The target is an Hcp family type VI secretion system effector.

Target sequence: MSMPTYLTIIGEKQKLITGGCSSLESIGNNYQLGREDQILVESFDQHFGRPQGAQSGHRIHGPFTITKMLDKSTPLLFEAWRTGETLSLCTLDWYRVSPGGFQEHYFTMVYKDALITDIHISMPRWRDPAVAHITPLETVTFTYRTIASTHETCGTMGSDYWDEGTSA

Starting nanobody, numbered sequentially along the chain: EVQLVESGGGLVQPGGSLRLSCAASGRTFEILYFGWFRQAPGQEREFVALINPSGLRTDYSDSAKGRFTISRDNAKNTVYLQMNSLKPEDTGVYFCAASRHLDRGFRYWGQGTQVTVSS

The predicted pose of the binder on its target:
Amino acid sequence: MSMPTYLTIIGEKQKLITGGCSSLESIGNNYQLGREDQILVESFDQHFGRPQGAQSGHRIHGPFTITKMLDKSTPLLFEAWRTGETLSLCTLDWYRVSPGGFQEHYFTMVYKDALITDIHISMPRWRDPAVAHITPLETVTFTYRTIASTHETCGTMGSDYWDEGTSA
Amino acid sequence: EVQLVESGGGLVQPGGSLRLSCAASGRTFEILYFGWFRQAPGQEREFVALINPSGLRTDYSDSAKGRFTISRDNAKNTVYLQMNSLKPEDTGVYFCAASRHLDRGFRYWGQGTQVTVSS
Repeated sequence: MSMPTYLTIIGEKQKLITGGCSSLESIGNNYQLGREDQILVESFDQHFGRPQGAQSGHRIHGPFTITKMLDKSTPLLFEAWRTGETLSLCTLDWYRVSPGGFQEHYFTMVYKDALITDIHISMPRWRDPAVAHITPLETVTFTYRTIASTHETCGTMGSDYWDEGTSA
Repeated sequence: EVQLVESGGGLVQPGGSLRLSCAASGRTFEILYFGWFRQAPGQEREFVALINPSGLRTDYSDSAKGRFTISRDNAKNTVYLQMNSLKPEDTGVYFCAASRHLDRGFRYWGQGTQVTVSS
């Protein structure tokens, strides 16, 4: 069974941008006790590739994209986008249900020196029965200078740099 | 990896005050939960106080409520425990602890600082 993913963002100017963003004041009945300072991530997407047909082409990084509810971080993410604020650290924490029914942090993605490249906010027509159950969502797209992933239980790691697909 | 170094312990009279400090290094301080625990000789380590990354949530043990205050200074990468109205029962070794998550308790621990409350 899938568990939510949580995102923490540190900006060079604003510092802990996600502070309090999942508190009761911020997201109401969706608040996450013990996760108040992290964005509750509704979905995550990222793709990496190499040009097709190339025998040894350079690596091509893509941005990562999340969807989230409107919360306390929403105006701060707008400010970060508006000013081009470098996000010195973005950490994604993945959870799963362990065999004993306990929430287990098993995977981490860390991005350094990220930038917000796009923010899309939408609310479906609430009077339309087909979509009335869909809450307003904010979709945020980030680029980054470095990426690292860790499987916390197994201890495996991988990392790379975005810069022109060149390995450090 | 997080490294924690406590300081500020010592001998104090009942009713006195002490401020413990915990200097943290190794990982971004701003994403960590911090806590204080204490252990008297022959007893199990017990929870004293906890502070979340933003500082918006603090929790205290029943014995600490109203007398102790946990705080954090992100600019100095330091966590504090202000202890007022100290009692002989507060004697013990005080440990700073940190973790990115509290799902299974605290992961990183300092070596502790001795607090002795004696008349």

All structures and outcomes here are computed predictions, not laboratory measurements.

## Round 1: Position 28

The first edit puts tyrosine in place of Thr28, a CDR1 residue that only grazes the target's Leu89. The variant comes out ahead of the starting nanobody in the prediction and becomes the working design. Tyr28 rests against Leu89, probably because its ring reaches a hydrophobic surface that threonine is too short to cover.

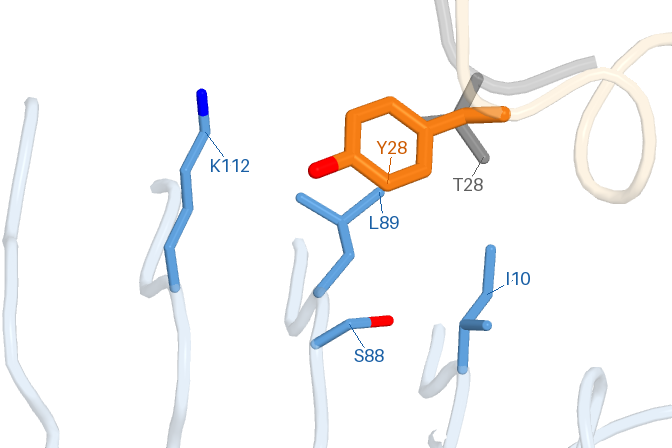
Tyrosine (new, orange) in place of Thr28 (old, gray), with the target's Ile10, Ser88, Leu89 and Lys112 in blue. Throughout, dashed lines are the polar contacts of just the one model drawn; the text goes by what most predictions agree on, which may be fewer bonds.

## Round 2: Position 28

Next comes valine in place of Tyr28, whose ring lies against the target's Leu89. The prediction puts this variant behind, so tyrosine stays. Val28 makes no lasting contact with the target, which suggests that a hydrophobic side chain here also needs reach.

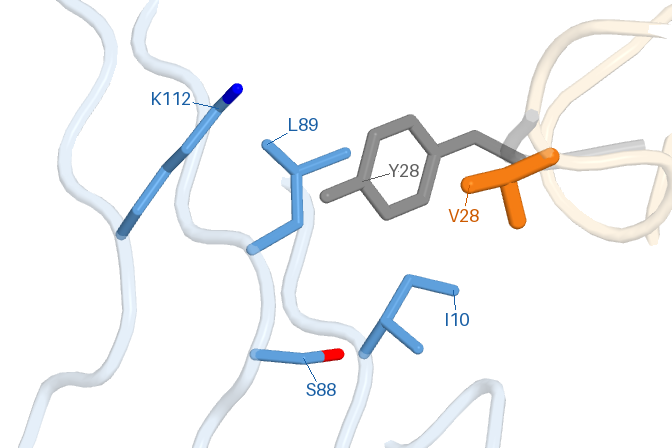
Valine in place of Tyr28, near the target's Ser88 and Leu89.

## Round 3: Positions 52 and 53

CDR2 receives histidine in place of Asn52 and valine in place of Pro53. Asn52 brushes the target's Glu36 and Asp37, and Pro53 sits against Asp37. The pair comes out far behind and is dropped. The nanobody can no longer be placed reliably on the target. Histidine may crowd this acidic loop, or losing proline may loosen CDR2, but the two effects cannot be separated.

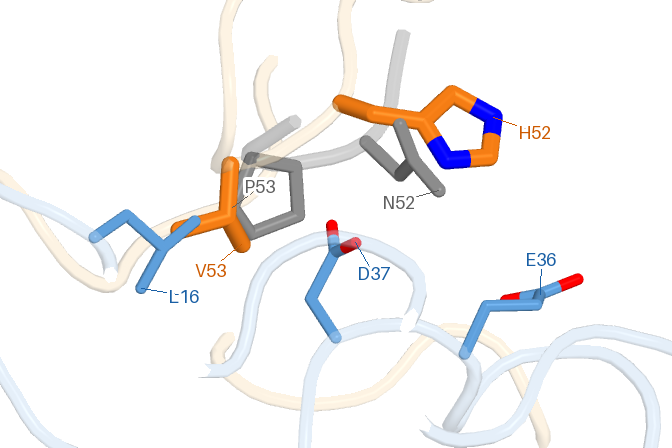
Histidine in place of Asn52 and valine in place of Pro53, with the target's Leu16, Glu36 and Asp37.

## Round 4: Position 31

Alanine goes in place of Ile31, which contacts the target's Thr8, Ile10 and Leu89 from CDR1. This design comes out ahead, and the edit is carried forward. Ala31 keeps only the contact with Ile10, while the binder's Tyr28 gains one with the target's Ser88. A smaller side chain may let CDR1 settle more comfortably against these strands, even though it touches less itself.

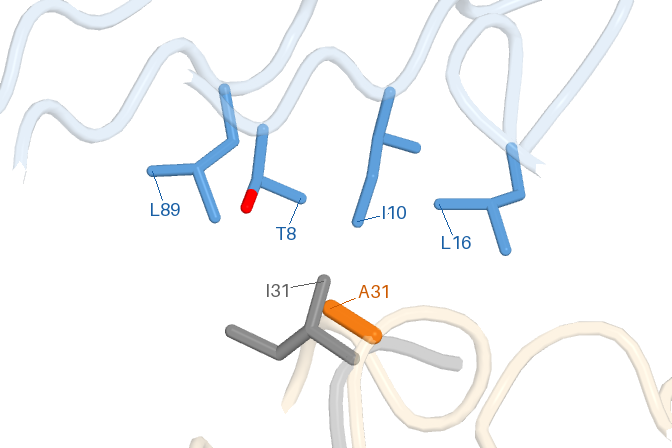
Alanine in place of Ile31, among the target's Thr8, Ile10, Leu16 and Leu89.

## Round 5: Position 53

The edit is leucine in place of Pro53, which leans on the target's Asp37. The two designs come out about level, and proline is retained. Leu53 touches the target's Leu16 and Asp37, and its backbone hydrogen-bonds to Asp37. The binder's Asn52 also gains a bond to Asp37, but its Tyr28 loses contact with the target's Ile10. The gains and losses may cancel.

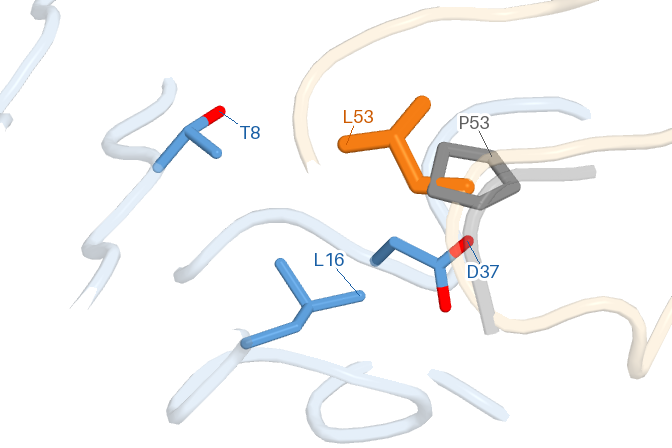
Leucine in place of Pro53, beside the target's Thr8, Leu16 and Asp37.

## Round 6: Position 54

Histidine is tried in place of Ser54. This CDR2 serine lies against the target's Gly19 and hydrogen-bonds to Asp37 through both backbone and side chain. The variant falls far behind in the prediction and is discarded. No dependable binding arrangement emerges. A likely reason is that the ring neither fits the space nor reproduces the hydroxyl's bond.

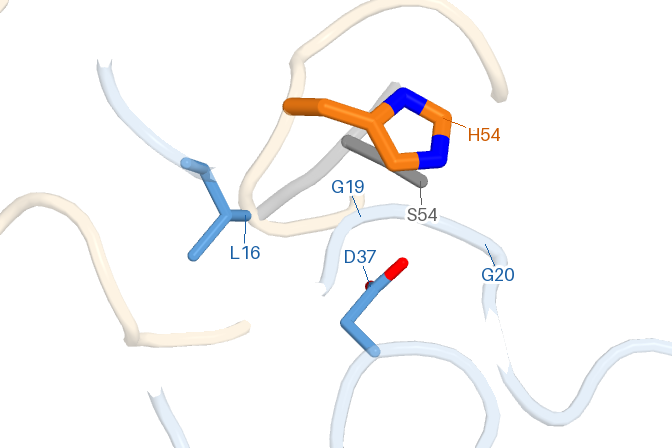
Histidine in place of Ser54, with the target's Leu16, Gly19, Gly20 and Asp37.

## Round 7: Position 104

In CDR3, lysine goes in place of Arg104, which has only a glancing contact with the target's Glu104. The result is roughly a tie, so arginine remains. Lys104 finds no consistent partner, and the binder's Arg57 loses contact with the target's Leu33. Exchanging one positive side chain for another seems to matter little at so loosely engaged a position.

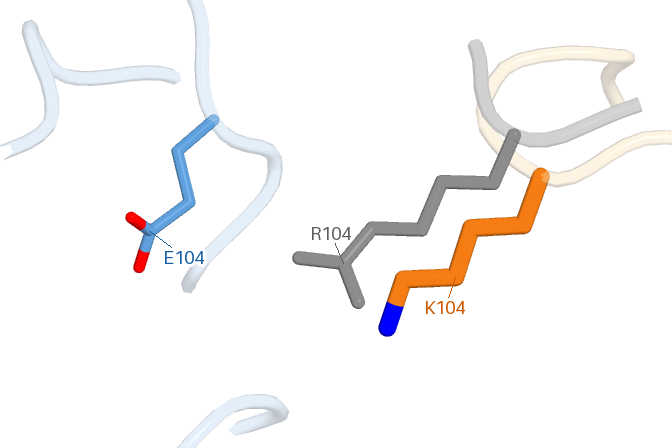
Lysine in place of the binder's Arg104, near the target's Glu104.

## Round 8: Positions 27 and 102

This round combines tryptophan in place of Arg27, in CDR1, with asparagine in place of Leu102, in CDR3. Arg27 sits near the like charge of the target's Lys112, and Leu102 has no regular contact. Together the edits come out ahead, and both enter the working design.

The nanobody shifts on the target. Trp27 lies against the target's Leu89 and Lys112, while Asn102 hydrogen-bonds to the backbone of Gly34 and, through its own backbone, to Tyr95. The binder's His101 gains a hydrogen bond to Asp93 and a contact with Thr108, and its Arg104 meets the target's His105. In exchange, the binder's Arg100 loses its salt bridge to Asp93, Tyr33 its bond to Gly34, and Tyr28 its contact with Ile10. Relief of charge repulsion, aromatic packing and new polar bonds could all contribute, so neither edit can take the credit alone.

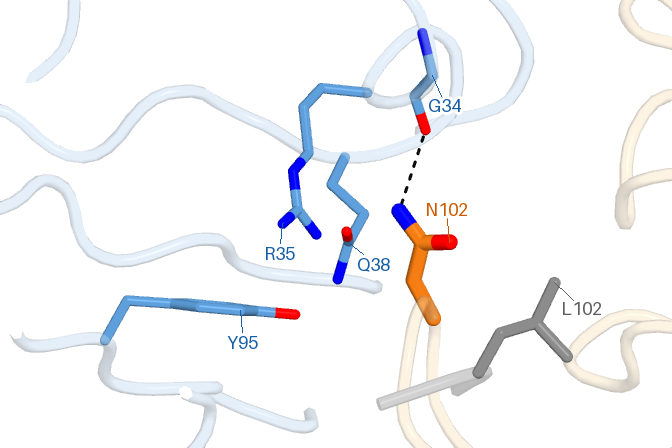
Asparagine in place of Leu102, with the old binder laid onto the new pose, near the target's Gly34, Arg35, Gln38 and Tyr95.

## Round 9: Position 105

Aspartate goes in place of Gly105, a CDR3 residue with no settled contact. The prediction places the variant ahead, and it becomes the working design. Asp105 only skims the target's His105. Nearby, the binder's His101 closes against Asp93, Asn102 trades its earlier hydrogen bonds for a side-chain bond to Tyr95, and Asp103 loses its salt bridge with the target's Arg35. These contacts do not clearly explain the gain, although replacing a flexible glycine may steady the loop.

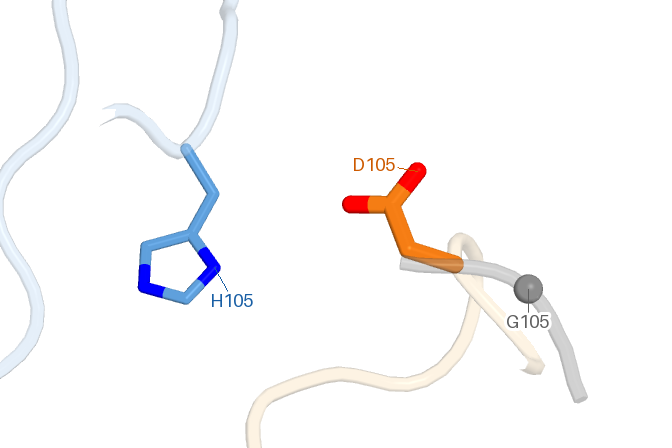
Aspartate in place of the binder's Gly105, beside the target's His105.

## Round 10: Position 33

The edit is aspartate in place of Tyr33, which lightly touches the target's Gly34 and Gln38 from CDR1. It comes out behind and is not kept. Asp33 holds no contact. In CDR3, Asn102 meets the target's Gln38 and loses its bond to Tyr95, which Asp103 picks up. The rearrangement suggests that the tyrosine helps support CDR3, although the added charge could also be responsible.

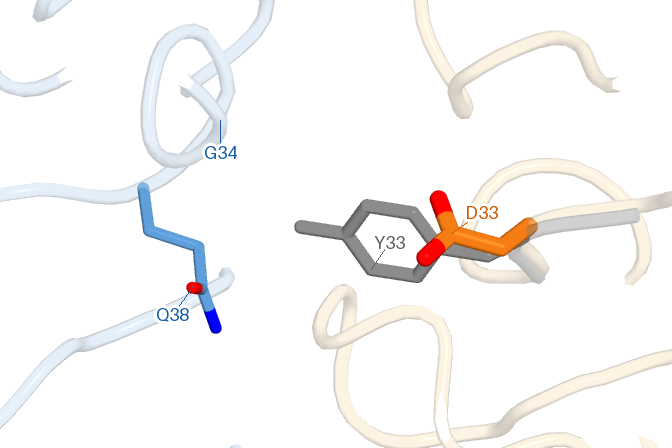
Aspartate in place of Tyr33, near the target's Gly34 and Gln38.

## Round 11: Position 54

Histidine in place of Ser54 is now tested on the updated working design, where serine still touches the target's Gly19 and bonds to Asp37. The variant comes out far behind, and serine stays. As in round 6, the modelled placement is uncertain, so the intervening edits apparently do not make up for disturbing this site.

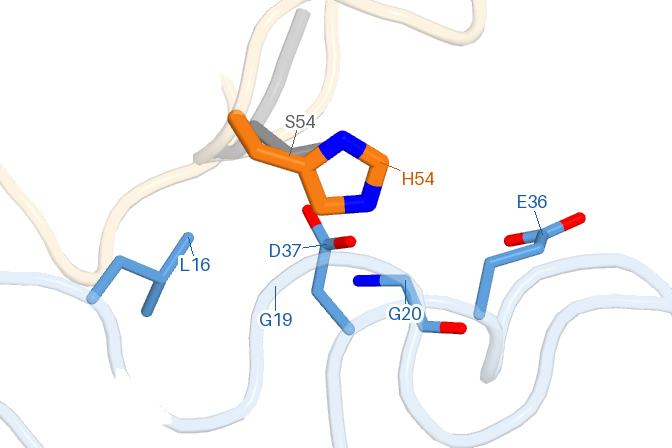
Histidine in place of Ser54, with the variant laid onto the earlier design's pose, near the target's Gly19, Gly20, Glu36 and Asp37.

## Round 12: Positions 54 and 102

Arginine in place of Ser54 is paired with leucine in place of Asn102. The serine engages the target's Gly19 and Asp37, and the asparagine bonds to Tyr95. This combination lands far behind the working design and is set aside. The predicted complex is too uncertain for its contacts to be read. Earlier designs accommodate Leu102, which casts suspicion on Arg54, but neither edit is isolated here.

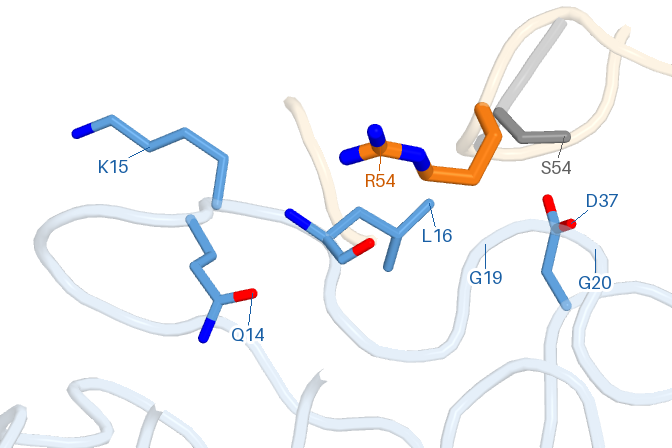
Arginine in place of Ser54, with the variant laid onto the earlier design's pose, near the target's Lys15, Leu16, Gly19 and Asp37.

## Round 13: Position 57

Asparagine goes in place of Arg57, a CDR2 residue that lies along the target's Leu33 and Glu36 and forms a salt bridge with the latter. In the prediction the variant trails far behind, so arginine is kept. Asn57 still touches Glu36 and hydrogen-bonds to it, but the salt bridge and the Leu33 contact are gone. The binder's Asn102 switches from Tyr95 to the target's Gly34, Arg35 and Gln38, and His101 loses its packing against Asp93. A short, neutral side chain seems a poor substitute for arginine's charge and length.

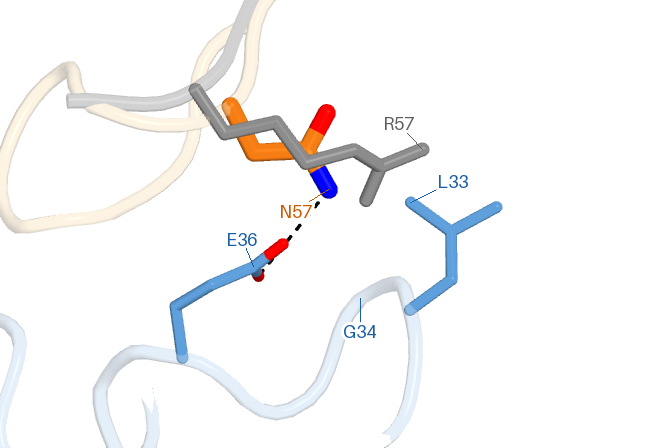
Asparagine in place of Arg57, with the target's Leu33, Gly34 and Glu36.

## Round 14: Positions 54 and 102

Arginine is put in place of both Ser54, the partner of the target's Gly19 and Asp37, and Asn102, the partner of its Tyr95. The design comes out far behind, and neither edit is carried forward. It has no well-defined position on the target. Arginine might seem a good match for Asp37, but probably cannot mimic serine's close fit. The part played by Arg102 remains unknown.

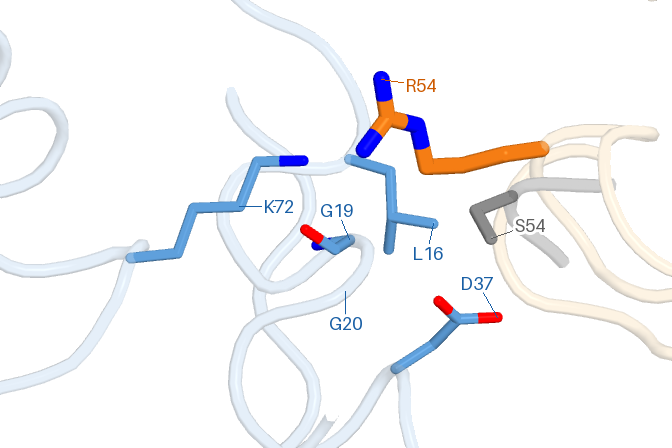
Arginine in place of Ser54, among the target's Leu16, Gly19, Gly20, Asp37 and Lys72.

## Round 15: Position 52

Serine is tried in place of Asn52, which now hydrogen-bonds to the target's Asp37. The prediction is about even, and asparagine stays. Ser52 bonds to the same aspartate, so either small polar side chain appears able to do the job.

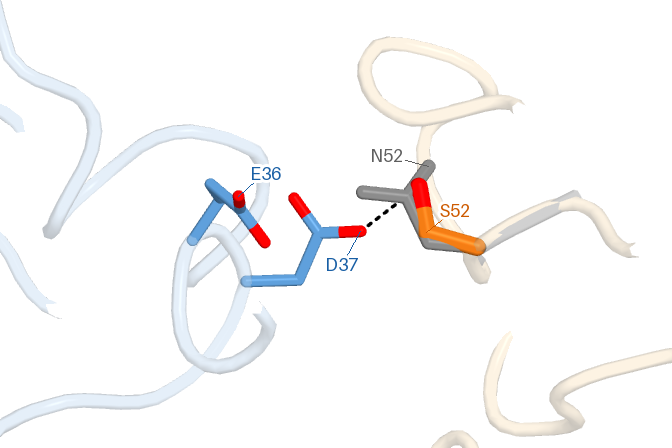
Serine in place of Asn52, beside the target's Glu36 and Asp37.

## Round 16: Position 102

The edit is aspartate in place of Asn102, which hydrogen-bonds to the target's Tyr95. The variant comes out about level, leaving the working design unchanged. Asp102 keeps that bond, and the binder's Arg104 gains one to the backbone of the target's Leu33. Asparagine and aspartate are similar in shape and can both accept a bond from tyrosine, which may explain the tie.

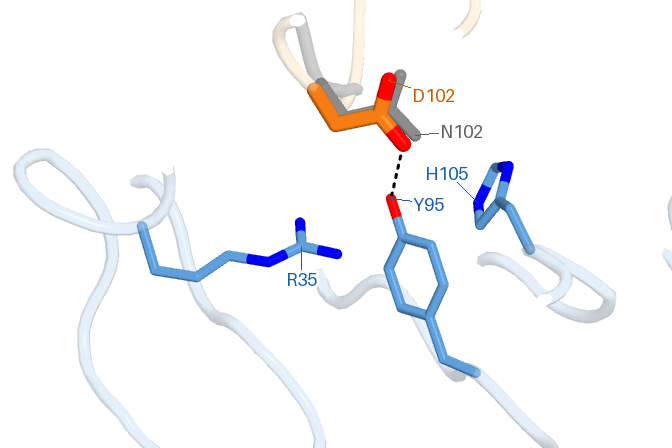
Aspartate in place of Asn102, with the target's Arg35, Tyr95 and His105.

## Round 17: Position 54

Glycine goes in place of Ser54, which rests on the target's Gly19 and bonds to Asp37. It comes out far behind in the prediction and is rejected. Gly54 merely brushes the target's Leu16, and the nanobody shifts: Trp27 leaves Leu89 for the target's Val110, Thr146 and Ala148, while Tyr28 loses Ser88 and Leu89. Glycine cannot cause crowding, so serine's hydroxyl, which every replacement lacks, probably helps anchor the interface.

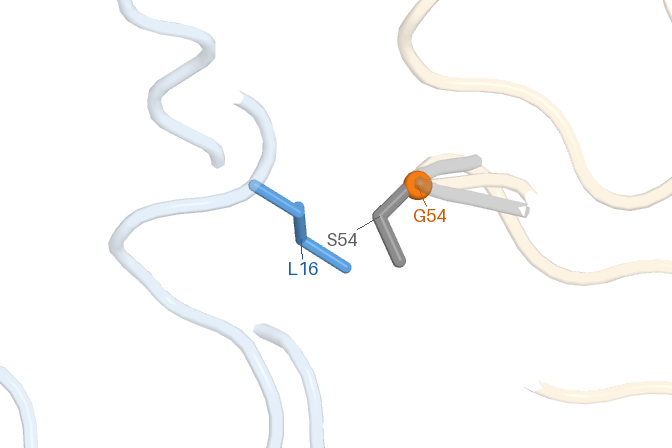
Glycine in place of Ser54, with the old binder laid onto the new pose, near the target's Leu16.

## The resulting design

The best design overall is the one from round 9, which comes out far ahead of the starting nanobody in the prediction and has a confidently modelled interface. It carries Trp27, Tyr28, Ala31, Asn102 and Asp105.

Final sequence: EVQLVESGGGLVQPGGSLRLSCAASGWYFEALYFGWFRQAPGQEREFVALINPSGLRTDYSDSAKGRFTISRDNAKNTVYLQMNSLKPEDTGVYFCAASRHNDRDFRYWGQGTQVTVSS

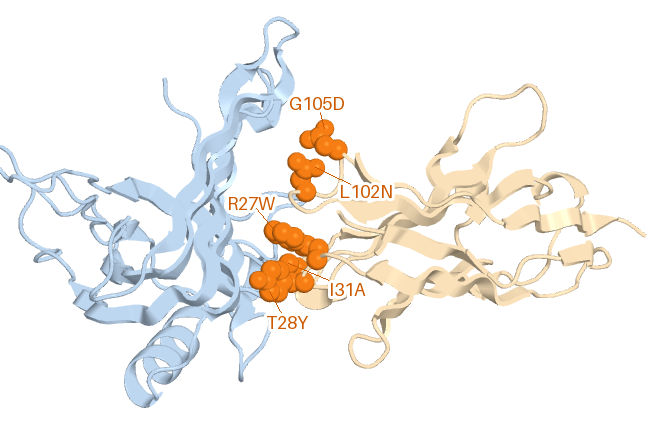
The final complex, with the target in pale blue, the binder in pale orange and the side chains that differ from the start as orange spheres.

The predictions favor a binder whose CDR2 holds the target's acidic loop. Serine at 54 bonds to Asp37, supported by a small polar residue at 52, and a long, positive arginine at 57 pairs with Glu36. In CDR1 they favor an aromatic residue at 28 that reaches the target's Leu89, a small one at 31 beside Ile10, and tyrosine retained at 33. Tryptophan at 27 also covers Leu89, although its benefit is seen only together with the edit at 102.

In CDR3, the favored arrangement has His101 against the target's Asp93, His105 and Thr108, asparagine or aspartate at 102 bonding to Tyr95, and aspartate rather than glycine at 105. The binder's Arg107, never edited, adds a modelled salt bridge to Glu152. The changes to avoid are shortening residue 28, putting aspartate at 33, combining histidine at 52 with valine at 53, giving up charge and reach at 57, and replacing Ser54 with either a bulky residue or glycine.